Researcher: The target is a Sel1 repeat family protein from Alphaproteobacteria.

Target sequence: MMTRFFLIFSMIATLFAATANADNAKGEEAYANGDYALALKEFSAAAEKGDMNAQYNLGVMYEHGNGVEQSDKKAAEWYQKAADNGHPEAPMALQLLYEYF

Starting minibinder: SREARREELKAQIYEISDAMLVSRIRQAAVVRKLIAMEENGDDDEELEEALIAELLQLQADYPIMDAEYKRLMAQIKALA

Modeller: Every structure and outcome here comes from prediction, with no binding measured.

Researcher: What does I25R do in the binder's first helix?

Modeller: Computed binding goes down sharply. I25 lies against the target's E28 and Y31, whereas the arginine variant has no reliable docked arrangement. Despite the nearby glutamate, this spot probably prefers a nonpolar side chain. The starting design remains the parent sequence.

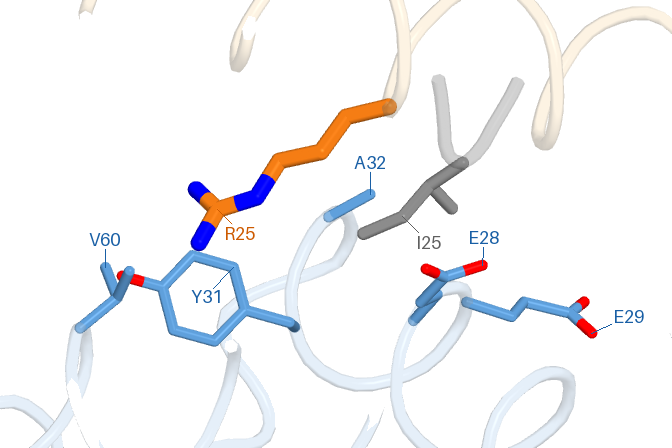
I25R near target E28, Y31 and A32, with the old side chain gray, the new one orange and target residues blue. Only one of the repeated predictions is pictured each time, with dashes for its possible hydrogen bonds; only those that persist from model to model count as bonds in the text.

Researcher: And L34V, further along that helix?

Modeller: It is predicted to be neutral. L34 has no consistent partner, while valine meets the target's M11. The binder shifts, bringing its V31 against target M11 and T14 and its Y69 against M92. These additions bring no clear benefit, and the mutation is not kept.

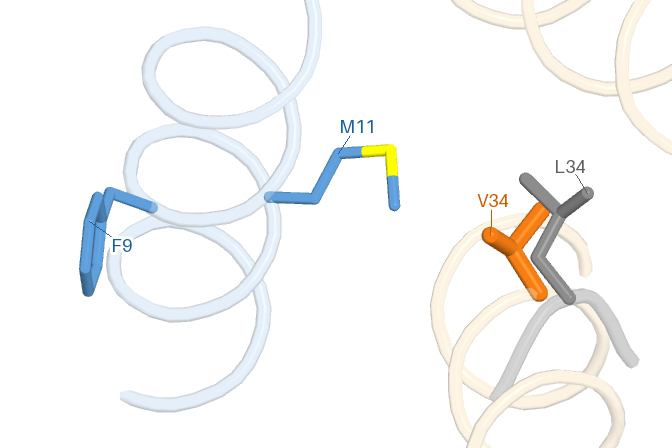
L34V beside target F9 and M11.

Researcher: What about V22A with I25F?

Modeller: The pair is predicted to strengthen binding greatly. F25 keeps isoleucine's contacts with target E28 and Y31 and also reaches F43 and N57. A22 sits against target A32, which valine only grazed. As the binder repositions, its D18 gains hydrogen bonds to H64 and N66, though its M73 leaves M92.

The larger ring plausibly fills an aromatic patch while alanine allows a closer approach, but their contributions cannot be separated. Both enter the parent sequence.

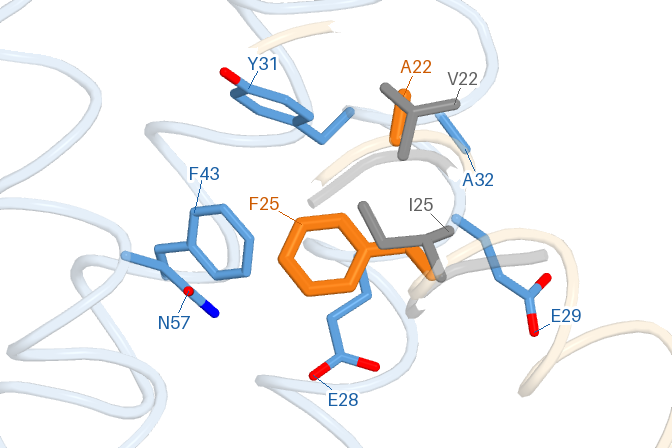
V22A and I25F among target E28, Y31, A32, F43 and N57.

Researcher: How does F25Y with A28F compare with that?

Modeller: This variant is expected to reduce affinity substantially. It has no dependable placement, whereas F25 nestled against target Y31 and F43 and the binder's A28 brushed A18. The added hydroxyl may fit poorly, or the ring at 28 may crowd the interface. Neither is kept.

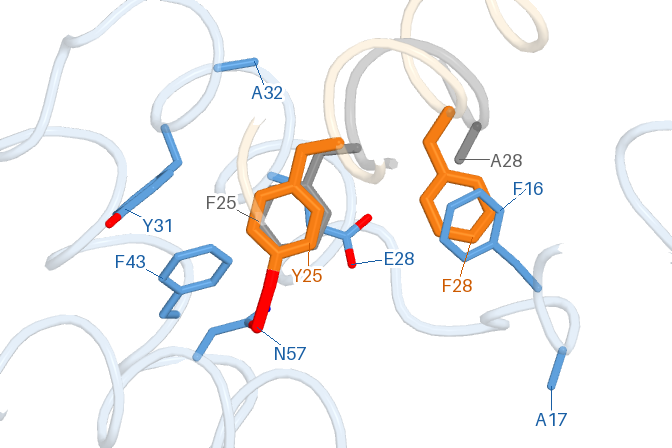
F25Y and A28F with target F16, A17, Y31 and F43.

Researcher: And F25M together with M73Q in the second helix?

Modeller: Computed binding falls a long way. M25 holds on to target E28, Y31 and F43 but exchanges N57 for A32. Q73 touches M92 and L96, where methionine touched L96 and F101. The binder shifts, and despite some new contacts elsewhere, its D18 loses the hydrogen bond to Y31. Giving up a rigid ring and making position 73 polar could each contribute, and both are dropped.

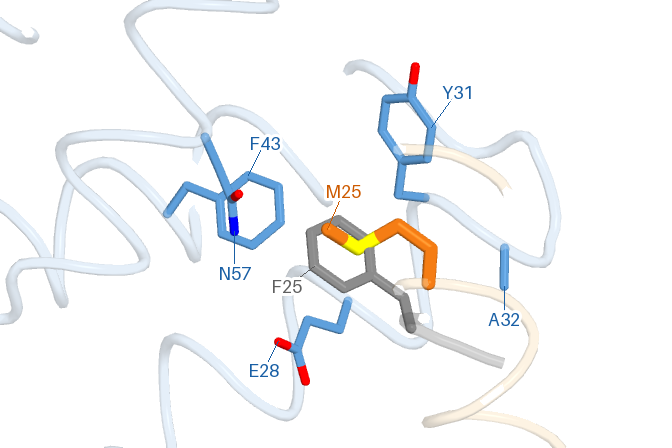
F25M near target E28, Y31, A32, F43 and N57.

Researcher: What happens with Y14H?

Modeller: It is predicted to weaken binding. Like tyrosine, histidine hydrogen bonds to target E63 and rests against H64, but here it misses F101. The binder's R6 also loses its bond to the Y100 backbone, while K10 gains a salt bridge to D72. The smaller, more polar ring may cover this surface less well, so Y14 stays.

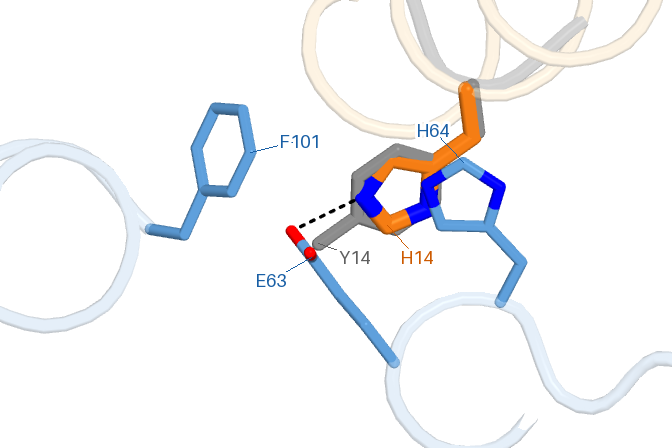
Y14H beside target E63, H64 and F101.

Researcher: What about L56E, in the second helix?

Modeller: Computed binding is essentially unchanged. Leucine contacts the target's L7, while glutamate just skims M2. The contact of binder L34 with M11 and the salt bridge from binder E48 to R4 also disappear. This suggests that the target's N-terminal region contributes little. The parent sequence keeps leucine.

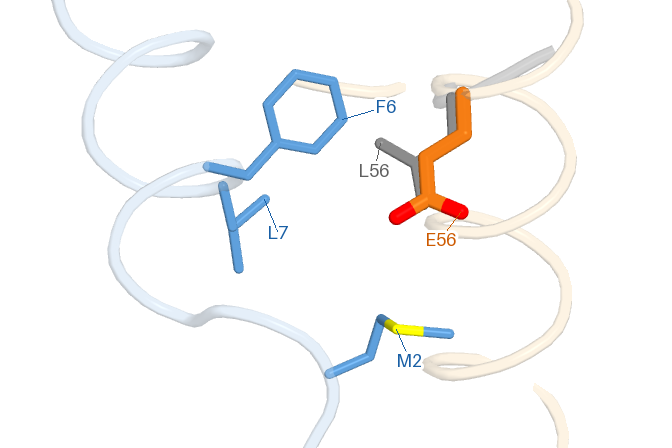
L56E near target M2, F6 and L7.

Researcher: And L21R?

Modeller: That is predicted to destabilize the complex severely. L21 fits against target Y31 and V60, and with arginine no convincing complex emerges. A long, charged side chain is probably costly to bury on this nonpolar patch, so L21 is retained.

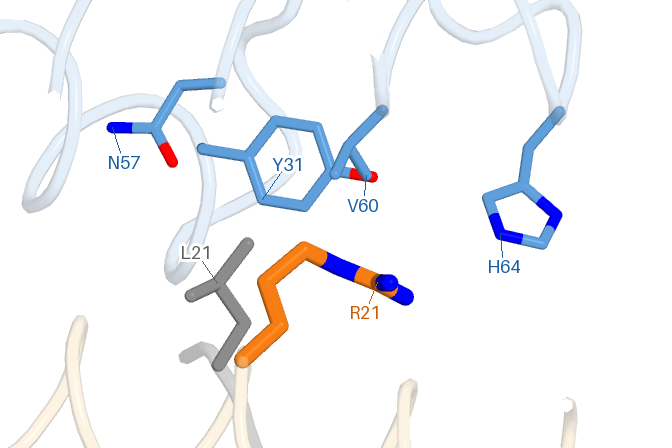
L21R among target Y31, N57, V60 and H64.

Researcher: How does R6Y fare, near the binder's N-terminus?

Modeller: It is expected to reduce affinity markedly. R6 hydrogen bonds to the backbone of target Y100, and the tyrosine variant cannot be placed with confidence. Arginine's flexible reach may suit that backbone, although the bond alone hardly explains so large an effect. R6 stays.

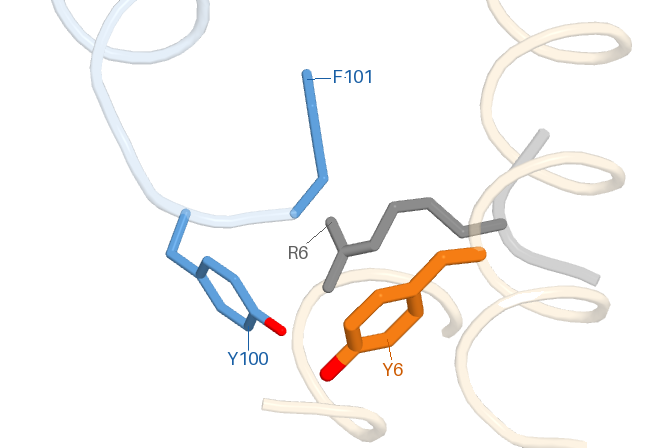
R6Y beside target Y100 and F101.

Researcher: What do D18I and F25N do together?

Modeller: They are predicted to be strongly deleterious, and the binding mode becomes uncertain. Isoleucine cannot make D18's hydrogen bonds to target Y31, H64 and N66, and asparagine lacks the broad face that F25 presents to Y31 and F43. Either loss might suffice, and neither mutation is adopted.

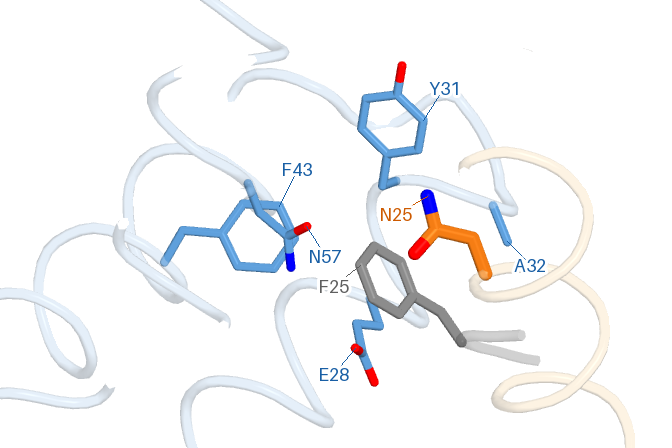
F25N among target E28, Y31, A32, F43 and N57.

Researcher: And Y14R with L21S?

Modeller: Computed binding drops steeply, with no trustworthy docking to inspect. Arginine could in principle pair with target E63, but it removes the ring lying against H64 and F101. Serine is probably too small and polar to replace leucine on Y31 and V60. The effects cannot be disentangled, and the parent sequence stands.

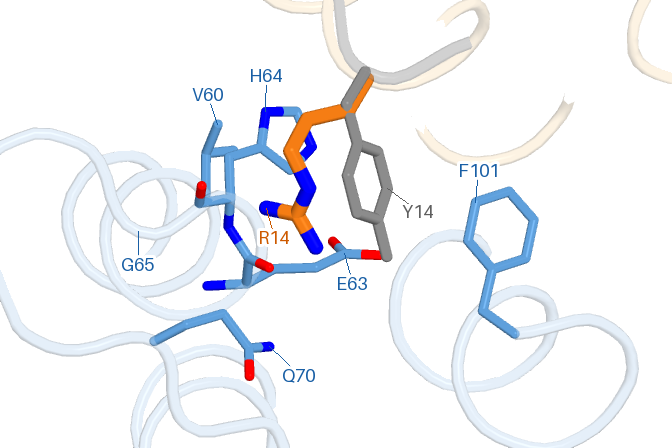
Y14R near target E63, H64 and F101, with the variant laid onto the earlier design's pose.

Researcher: What about I13W with F25R?

Modeller: This combination is predicted to weaken binding drastically. I13 leaned on target F101 and F25 on the patch around Y31, but the variant finds no well-defined position. Arginine at 25 was already unfavorable alone in the starting design, so this says little about tryptophan at 13. Both are discarded.

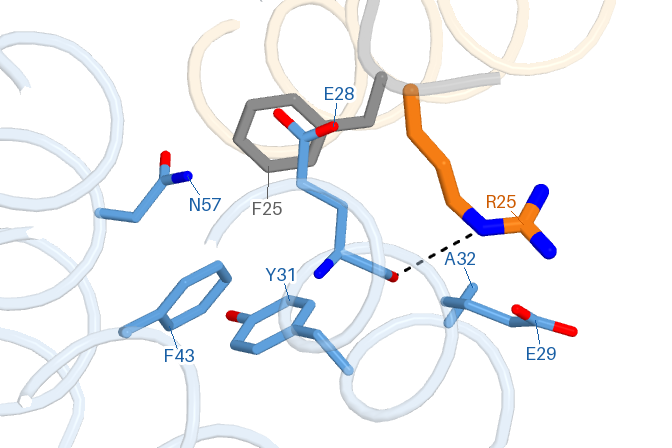
F25R near target E28, E29, Y31 and F43.

Researcher: What does D18A do by itself?

Modeller: It is predicted to destabilize the complex greatly, leaving no credible bound arrangement. Alanine removes the carboxylate that hydrogen bonds to target Y31, H64 and N66. As this is a lone mutation, it supports the idea that those bonds help anchor the helix. D18 stays.

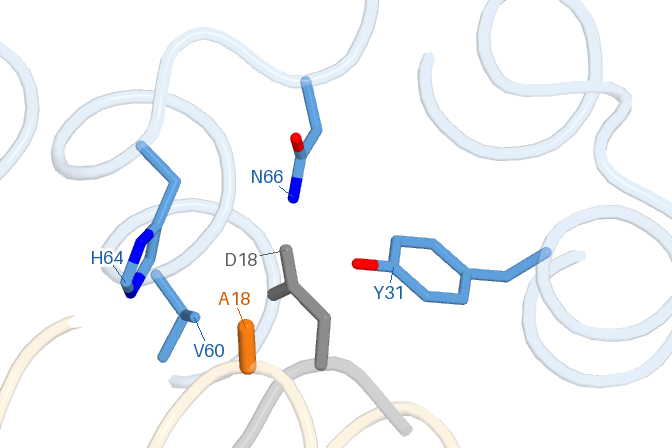
D18A beside target Y31, V60, H64 and N66.

Researcher: And R24E?

Modeller: Computed binding goes up. R24 forms a salt bridge with target E89, whereas glutamate has no lasting partner on the target, so the contacts do not explain the gain. One possibility is that the charge reversal suits the binder's own helix, which has several arginines nearby. R24E joins the parent sequence.

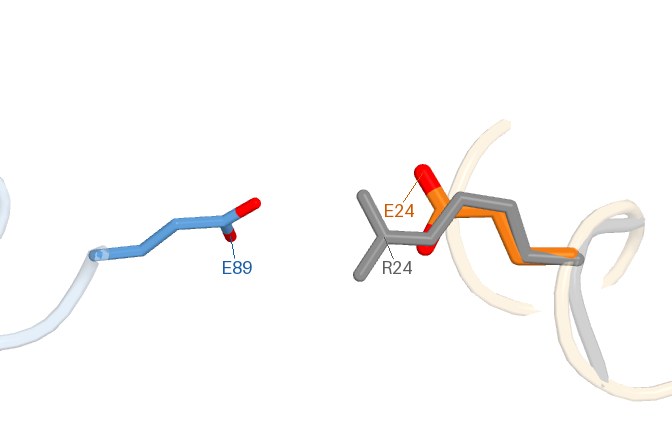
R24E with target E89.

Researcher: What about K70Q, in the second helix?

Modeller: The mutation is predicted to be neutral. Neither lysine nor glutamine steadily touches the target, and both are polar and comfortable in a helix, which probably makes the swap easy to tolerate. It is not carried forward.

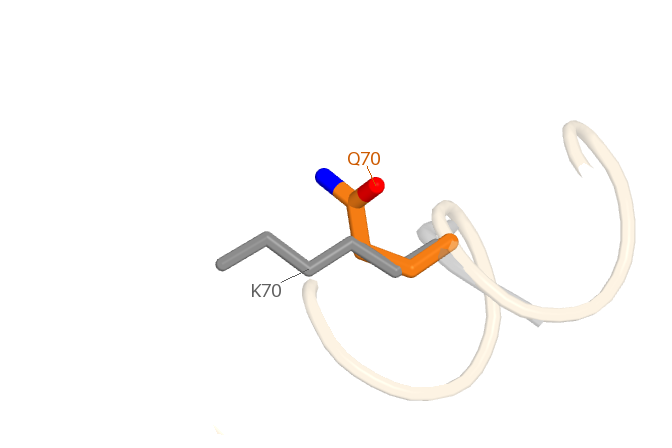
K70Q, with no target residue close enough to be drawn.

Researcher: What does Y14H do now that E24 is present?

Modeller: Again it is expected to reduce affinity. This time histidine keeps the hydrogen bond to target E63 and the contacts with H64 and F101, so losing F101 cannot fully explain the earlier decline. Tyrosine may make the same contacts with better geometry or more buried surface, and it is retained.

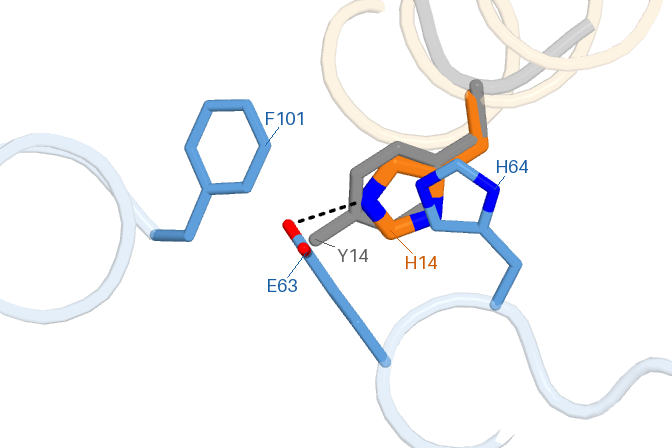
Y14H with target E63, H64 and F101.

Researcher: Which design comes out best overall?

Modeller: The one carrying V22A, R24E and I25F. It has a confidently modelled interface and is predicted to bind far more strongly than the starting design.

Final sequence: SREARREELKAQIYEISDAMLASEFRQAAVVRKLIAMEENGDDDEELEEALIAELLQLQADYPIMDAEYKRLMAQIKALA

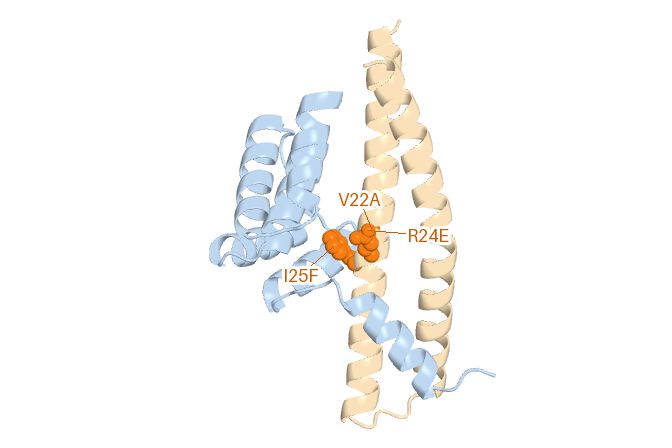
The final complex, with the target pale blue, the binder pale orange and side chains that differ from the start as orange spheres.

Researcher: What does this target want from a binder?

Modeller: The predictions favor a helix that combines nonpolar packing with well-placed hydrogen bonds around the target's Y31 and H64. On the binder, that means tyrosine at 14 against E63, H64 and F101; aspartate at 18 bonding to Y31, H64 and N66; and leucine at 21 on Y31 and V60. Phenylalanine at 25 reaches F43 and N57, and is favored together with a small alanine at 22 facing A32.

Arginine is preferred to tyrosine at 6, by the target's Y100 backbone. Binder I13, M73 and I76 cover F101, though none is varied alone. Glutamate is preferred to arginine at 24, while positions 34, 56 and 70 tolerate the substitutions tried.

The predictions argue against arginine at 21 or 25, histidine at 14 and removing the carboxylate at 18. They also caution against judging by contacts alone, since computed binding can stay flat when contacts are added and rise when a salt bridge is lost.